Editing a minibinder against a bacterial FHA domain

The target was a bacterial protein containing a forkhead-associated (FHA) domain, a small fold built from β-strands, and the sequence used may represent just one domain of the protein.

Target sequence: MVKLVLSFQGVLVREYALDRPVLTIGRHQENDIVIDHMGVSGTHARVAVDGQSVILTDLRSTNGTYVNGHRVTEAELRPNDWISIGKHILTFKAGAR

The site combined strand residues (Ser7, Phe8, Trp82, Ser84 and Ile89) with neighbouring loops, which supplied Gln9, Gly10, His37, Met38, Asn63, Tyr66, Asn68, Gly69, Gly86 and Lys87. A 63-residue minibinder faced it with two helices and the loop between them.

Starting binder sequence: QPKPYSEMSGDELTSYFLKRLGLTVDDITEEQFVEQPIALMELAKEDDGEKMLNKVREILESN

Predicted complex (target, then binder):
């Protein structure tokens, strides 16, 4: 089971199962993972599930996408990676089923 | 404090120590924010709240 756990200021907001090949992340309501906050671009990033790989891609966001404190354009996610989008954190979980 | 620092996530620690300085995450830049969780989680192992508070100040001042 693979999911992204969204938190803000240490408080759980929501969990998102990565149950389709591509999920978008952004402020607009059309995204699969909606983060309605000023520091988040309308369509900010996407996550793609490709076999056993989960690939995060920044979609030319204004404030950038960070993995474990480092700005990325594209990154393969590993369990417990911290993704920063604005001041929100998405934690990648790929634990036992 | 609500629980031992070693049991808090980096996100919790960041919010907690910013609040001790009269700030929220919305009061700082993205660049000032992204380093906090990882740095504080490492320091939480030493259970030294004053050292952690000083680290938050240091990151805010360097960015």
């Amino acid at each position: 089971m693979v999911k992204l756990v969204l938190s803000f200021q240490g408080v759980l907001v929501r969990e998102y199962a990565l149950d389709r090949p591509v999920l978008t992340i952004g402020r607009h309501q059309e995204n699969d993972i909606v983060i309605d906050h000023m520091g988040v671009s309308g369509t900010h990033a996407r996550v793609a599930v490709d076999g056993q790989s989960v690939i995060l891609t920044d979609l030319r966001s204004t404030n950038g996408t960070y993995v474990n404190g480092h700005r990325v354009t594209e990154a393969e996610l590993r369990p417990n990676d911290w993704i920063s989008i604005g001041k929100h954190i998405l934690t990648f979980k790929a634990g036992a089923r | 404090q609500p629980k031992p620092y070693s049991e808090m996530s980096g996100d919790e620690l960041t919010s907690y120590f910013l609040k001790r300085l009269g700030l929220t995450v919305d009061d700082i830049t993205e660049e000032q924010f992204v380093e906090q969780p990882i740095a504080l989680m490492e320091l939480a192992k030493e259970d030294d709240g004053e050292k952690m508070l000083n680290k938050v100040r240091e990151i805010l001042e360097s960015n």

All structures and effects on binding described here were computed, and however plausible, none was measured. Each candidate carried one edit and was compared with the working design, the best sequence up to that point.

The first candidate carried E30Q, in the binder's second helix, where Glu30 had rested against the target's Asn63, Gly86 and Lys87. The edit was predicted to boost binding and entered the working design. Gln30 gave up Lys87, reached Tyr66 and made a hydrogen bond to the backbone of Gly86. An amide can donate a hydrogen bond to a backbone carbonyl, which a charged carboxylate cannot, and this probably explained the gain.

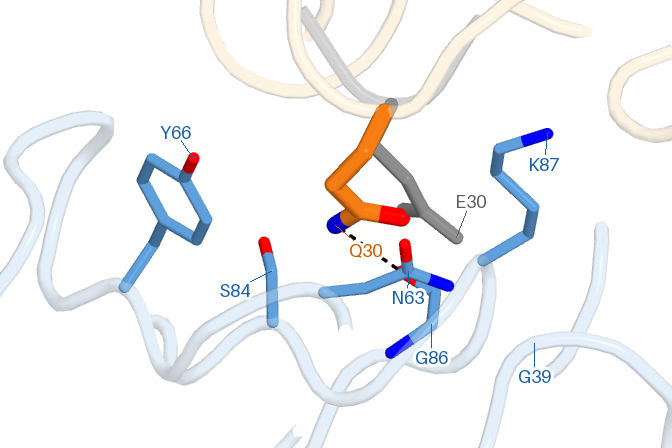
E30Q near target Asn63, Tyr66, Gly86 and Lys87, with the old side chain gray, the new one orange and target residues blue. Each close-up shows one of several predicted models, with close polar atoms joined by dashes; the text counts only contacts that most of the models share.

D11E lengthened an acidic side chain in the first helix. Asp11 had hydrogen-bonded to the target's Ser7 and the backbone of Gln9 and Gly10, while also touching Trp82 and Ile89. Predicted binding was essentially unchanged, so Asp11 stayed. Glu11 kept those hydrogen bonds and added one to the backbone of Phe8, but left Trp82. The site seemed able to accommodate a carboxylate at either length.

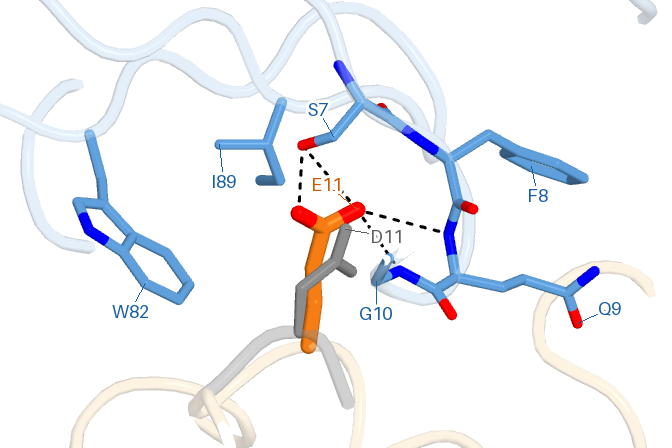
D11E among target Ser7, Phe8, Gln9, Gly10, Trp82 and Ile89.

One position along, E12L replaced a glutamate that had lain against the target's Gly10. This candidate outperformed the working design in silico and took its place. Leu12 only grazed Gln9 and Gly10, and the binder's Asp11 lost its packing against Gln9, so the contacts did not explain the gain. Removing a charge next to Asp11, or leucine's liking for helices, may have contributed.

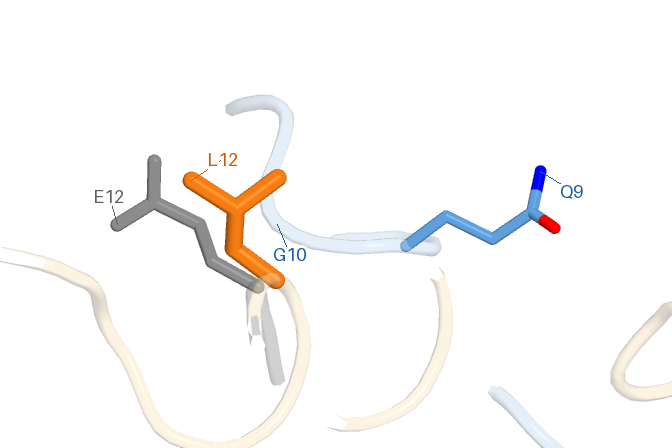
E12L beside target Gln9 and Gly10.

D11T put a short, branched alcohol in place of the aspartate, which now bonded to the target's Ser7 and Gly10 backbone and touched Trp82 and Ile89. The result was expected to be a much weaker binder. Thr11 held on to the Gly10 bond and Ile89 but lost Ser7 and Trp82. A single neutral hydroxyl apparently could not do the work of two charged oxygens.

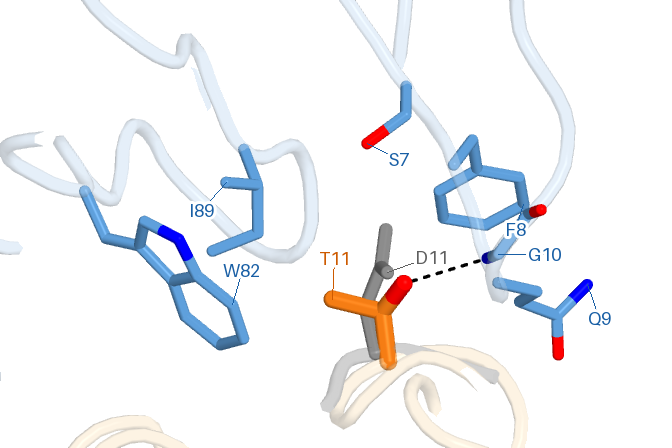
D11T with target Ser7, Gly10, Trp82 and Ile89.

Q30E restored the original glutamate, now alongside Leu12. Gln30 had been touching the target's Asn63 and Tyr66 and bonding to the Gly86 backbone. The reversal was predicted to diminish binding sharply. Glu30 bonded to Asn63 and regained Lys87, but lost Tyr66 and the backbone bond. The binder's Asp26, which in the working design bonded to target His37 and touched Met38, lost both interactions. Proximity to a lysine seemed a poor exchange for the amide's hydrogen bond.

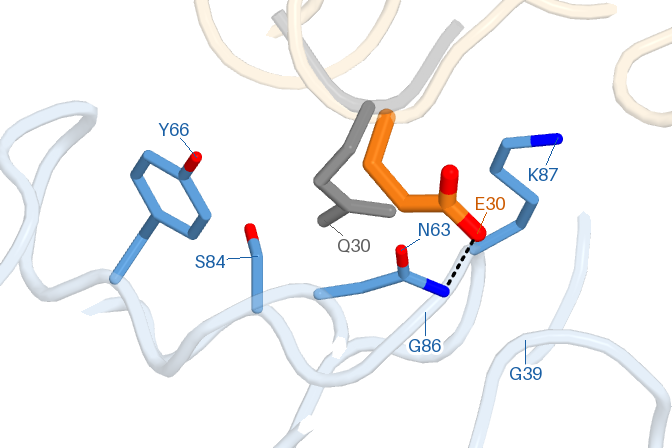
Q30E with target Asn63, Tyr66, Gly86 and Lys87.

With D11N, the aspartate linking the target's Ser7 and Gly10 backbone became an amide of nearly the same shape. This was expected to hurt binding. Asn11 still bonded to Ser7 and lay against Gln9, Gly10 and Trp82, but the backbone bond and the Ile89 contact were gone. Since size had hardly changed, the charge or the second accepting oxygen was probably what had been lost.

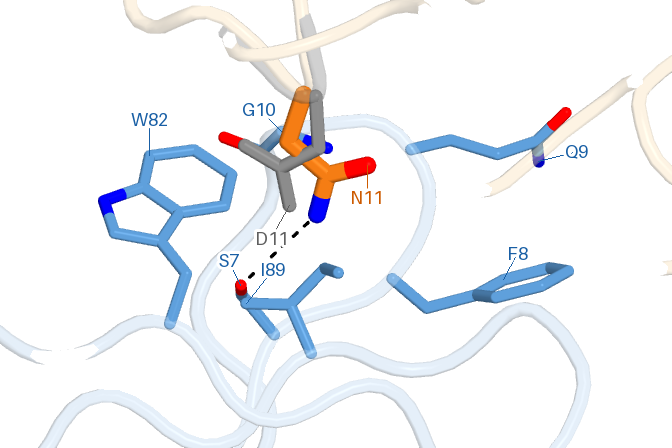
D11N near target Ser7, Gln9, Gly10 and Trp82.

Q30R introduced a long, positive side chain where glutamine had fitted among the target's Asn63, Tyr66 and Gly86. The candidate underperformed badly in silico. No reliable bound arrangement emerged, so its contacts could not be read. Arginine may have been too large for the space, or repelled by the target's nearby Lys87.

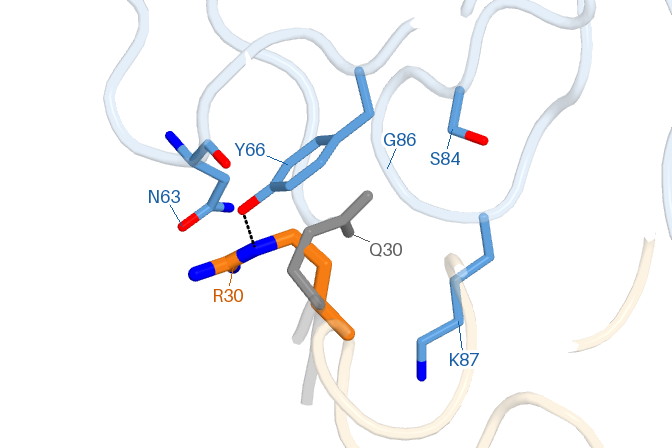
Q30R with target Asn63, Tyr66, Ser84, Gly86 and Lys87.

Just ahead of the first helix, S9D changed a binder serine that only brushed the target's Gly10 and Trp82. Binding was predicted to diminish. Asp9 settled against Trp82 without making a hydrogen bond to the target. Holding a charge against an aromatic ring, close to the binder's own acidic Asp11, may have cost more than the contact returned.

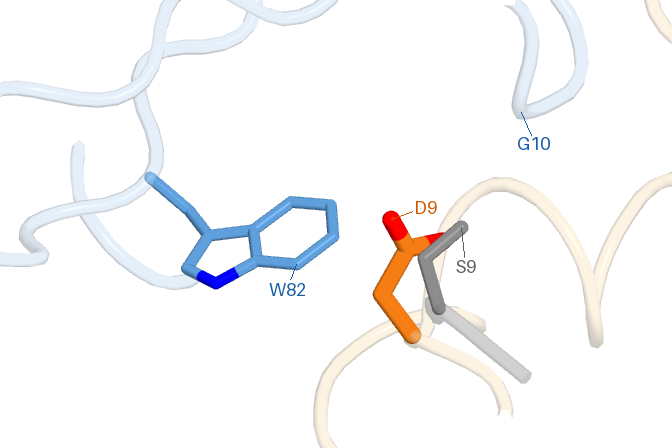
S9D beside target Gly10 and Trp82.

P37M replaced a proline in the binder's second helix that had leaned on the target's Trp82. Expected to be a stronger binder, this candidate became the working design. Met37 spanned both Trp82 and Ile89. Elsewhere in the binder, Gln30 gained a hydrogen bond to target Ser84 and Ile38 reached Gly69, although Asp11 left Trp82. The longer nonpolar side chain probably covered this hydrophobic patch better, and removing proline may also have let the helix adjust.

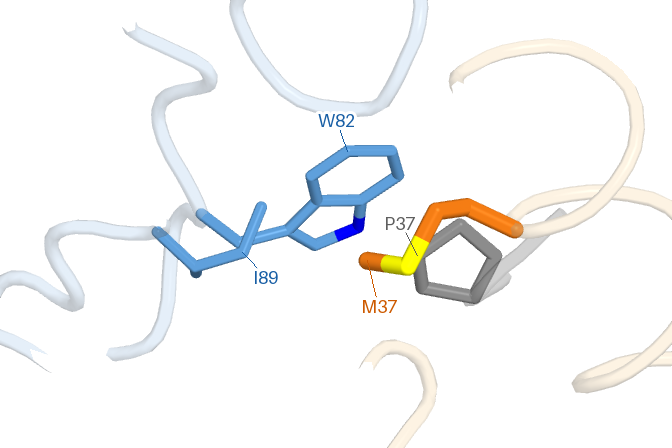
P37M against target Trp82 and Ile89.

S15H placed a ring in the first helix, where the small Ser15 had touched the target's Gln9. The edit was expected to hurt. His15 reached Phe8 as well as Gln9, and the binder's Asp11 gained contacts with Gln9 and Gly10. However, the binder's Val25 came away from Gln9, and Asp26 no longer packed against target His37. The extra bulk may have helped the helix at the expense of the binder's loop.

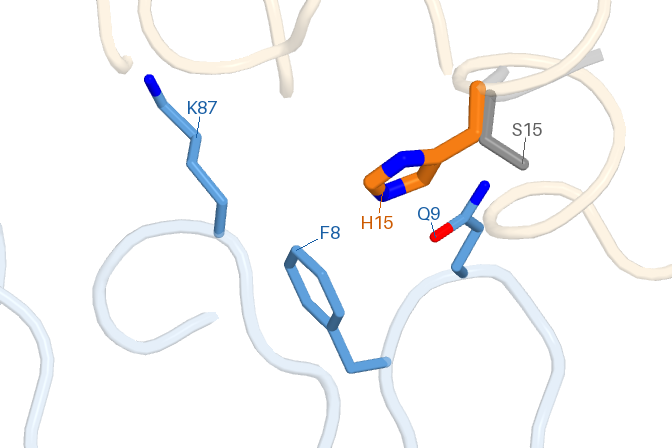
S15H near target Phe8, Gln9 and Lys87.

M37K exchanged the methionine lying across the target's Trp82 and Ile89 for a similarly long chain with a charged tip. A large drop in binding was predicted. Lys37 touched the same two residues, but among several shifts elsewhere, the binder's Asp11 lost its bond to target Ser7 and Leu12 left Gly10. The likely problem was the cost of drawing a charge out of water onto a nonpolar patch.

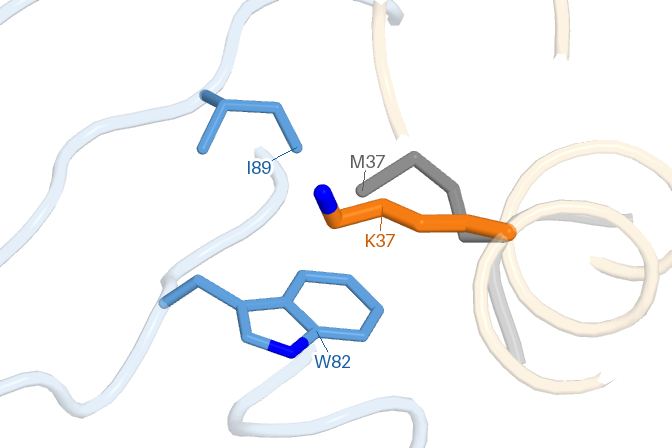
M37K with target Trp82 and Ile89.

E31T altered a second-helix glutamate that made only glancing contact with the target's Tyr66. The candidate performed about as well as the working design in silico, and Glu31 was retained. Thr31 was just as marginal a neighbour of Tyr66, suggesting that the charge at this position contributed little.

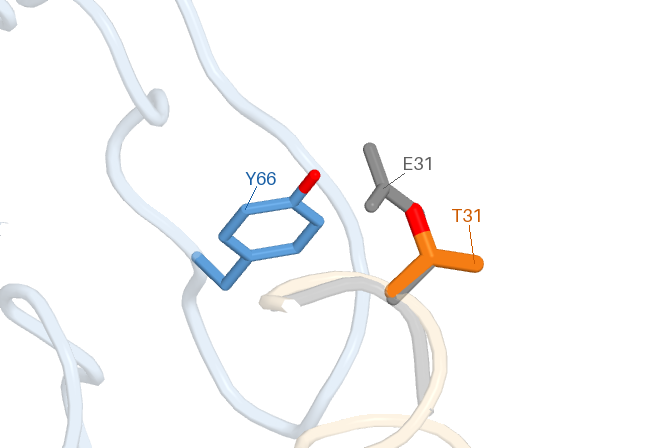
E31T beside target Tyr66.

M37Q offered a neutral, polar substitute for the methionine on the target's Trp82 and Ile89. It was expected to be a weaker binder. Gln37 kept Trp82 but not Ile89, and the binder's Asp26 lost its packing on target His37. Taken with the lysine result, this suggested that the patch preferred a nonpolar partner and tolerated polarity better than a positive charge.

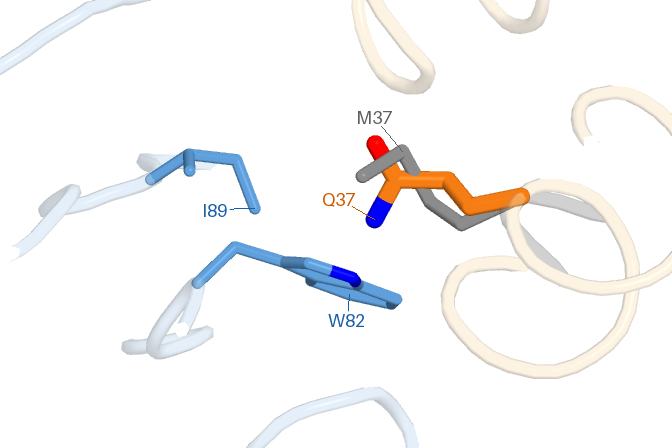
M37Q with target Trp82 and Ile89.

E31F put an aromatic ring in place of the glutamate that skimmed the target's Tyr66. This candidate underperformed in silico. Phe31 formed no lasting contact with the target, and the binder's Asp26 again slipped from its packing on target His37. The ring was probably left exposed, though the contacts gave no clear reason for the decline.

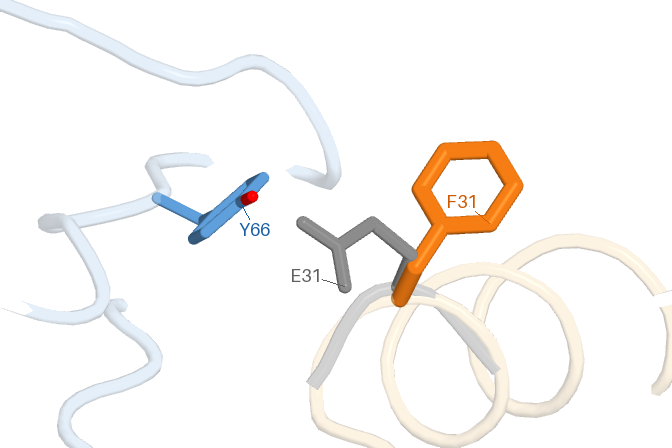
E31F near target Tyr66.

Q30L removed the amide that by now bonded to both the target's Ser84 and its Gly86 backbone. The edit was predicted to diminish binding. Leu30 still lay against Asn63, Tyr66 and Gly86, but could make neither hydrogen bond, and the binder's Asp26 lost hold of target His37 and Met38. Filling the space was apparently not enough, and of the residues tried here only glutamine offered hydrogen bonding without a charge.

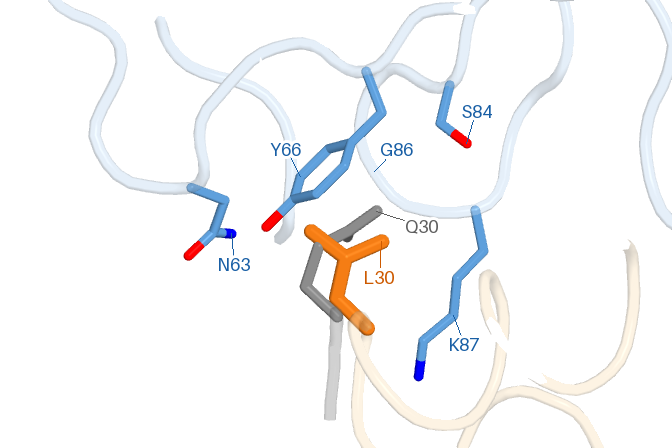
Q30L among target Asn63, Tyr66, Ser84 and Gly86.

In the binder's connecting loop, V25A trimmed a valine that had nestled against the target's Phe8, Gln9 and Lys87 and bonded to Lys87 through its own backbone. The smaller residue was expected to hurt binding. Ala25 preserved both interactions with Lys87 but no longer reached Phe8 or Gln9, and neighbouring Asp26 lost its packing on target His37. Valine's branches probably filled a space that a lone methyl group could not.

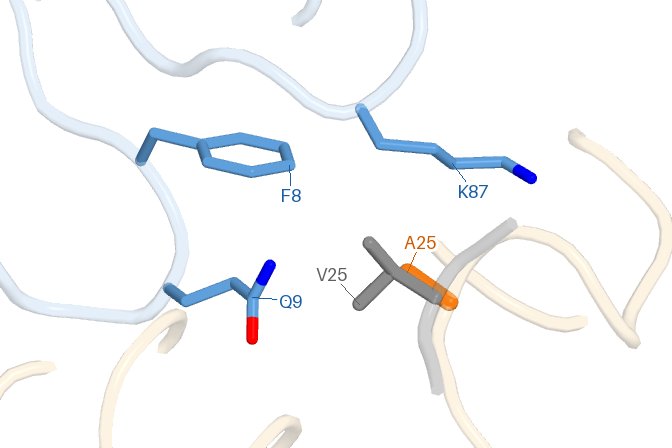
V25A with target Phe8, Gln9 and Lys87.

L12F enlarged the leucine resting on the target's Gly10. It was expected to be neither a stronger nor a weaker binder, so Leu12 remained. Phe12 made only faint contact with Gln9 and Gly10. That two such different nonpolar residues fared alike fitted the idea that this position had no snug pocket to fill.

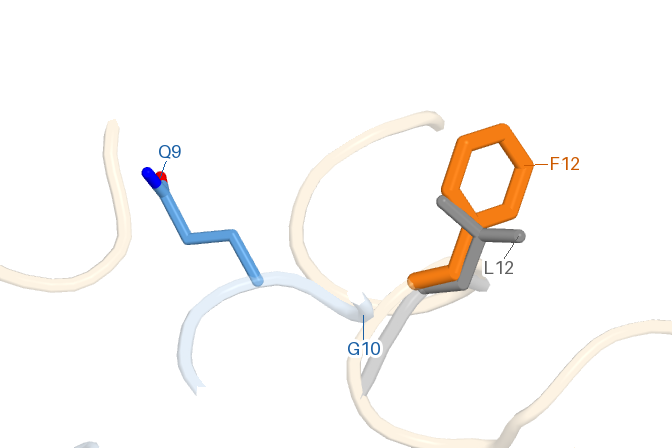
L12F beside target Gln9 and Gly10.

D11L substituted a nonpolar side chain of similar shape for the aspartate that bonded to the target's Ser7 and Gly10 backbone and touched Ile89. This was predicted to diminish binding greatly. Leu11 lay against Ser7, Gln9, Gly10 and Ile89 with no hydrogen bonds. The binder's Glu7 picked up target Trp82, while Asp26 lost its packing on His37 and Met38. Leucine probably covered polar target groups without giving them a partner.

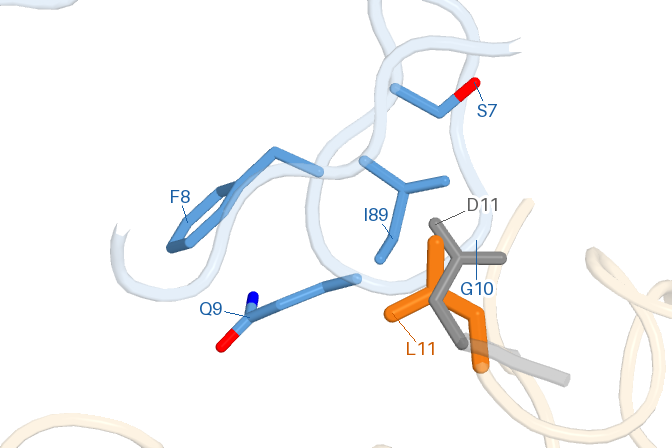
D11L among target Ser7, Gln9, Gly10 and Ile89.

F33D put a small acid in the second helix where phenylalanine had packed against the target's Lys87 and Ile89. The candidate fell far short of the working design in silico. The binder could not be placed on the target with any confidence, so no new contacts could be assigned. The ring had probably supplied nonpolar cover for Ile89 and the hydrocarbon stem of Lys87, which a possible salt bridge could not replace.

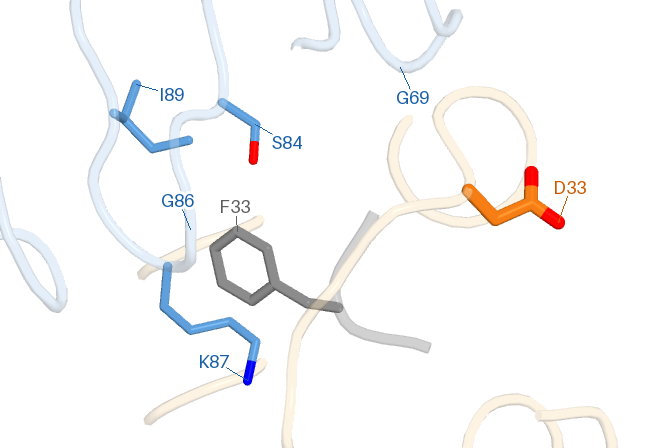
F33D, laid onto the working design's pose, near target Ser84, Gly86, Lys87 and Ile89.

The best design overall was the P37M candidate, which also carried E30Q and E12L. It was expected to be a much stronger binder than the starting sequence, and its interface was modelled with confidence.

Final binder sequence: QPKPYSEMSGDLLTSYFLKRLGLTVDDITQEQFVEQMIALMELAKEDDGEKMLNKVREILESN

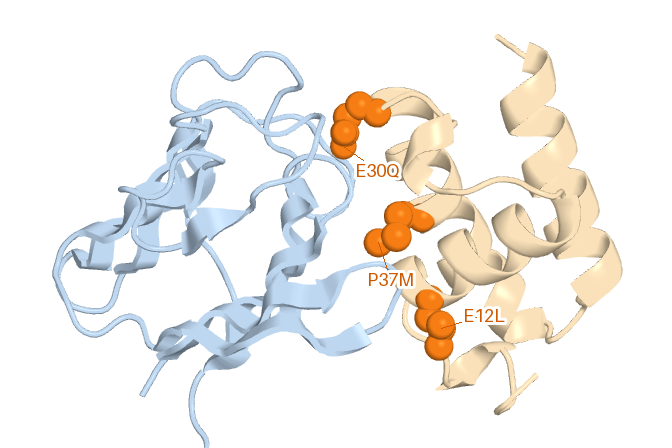
The final complex, with the target pale blue, the binder pale orange and the side chains changed from the start as orange spheres.

For this target, the predictions favored a nonpolar centre flanked by specific polar anchors. Binder position 11 was best served by a carboxylate, aspartate or glutamate, facing the target's Ser7 and Gly10 backbone. Position 30 called for glutamine, bonding to target Ser84 and the Gly86 backbone. Between them, Met37 and Phe33 covered the target's Trp82, Ile89 and Lys87, while Val25 filled the space beside Phe8 and Gln9. Leucine or phenylalanine suited position 12. The modelled interface also included the binder's Asp26 on target His37 and Met38, the Ile28 backbone on Lys87, Val34 on Tyr66, and Ile38 and Met41 on Trp82, though none of these was tested by an edit.

The predictions argued most strongly against a charge at binder position 30, lysine at 37, aspartate at 33 and loss of the carboxylate at 11, especially to threonine or leucine. They also disfavored leucine at 30, glutamine at 37, alanine at 25, aspartate at 9 and added rings at 15 or 31. Matching each side chain's polarity to the surface beneath it appeared to matter more than simply touching more of the target.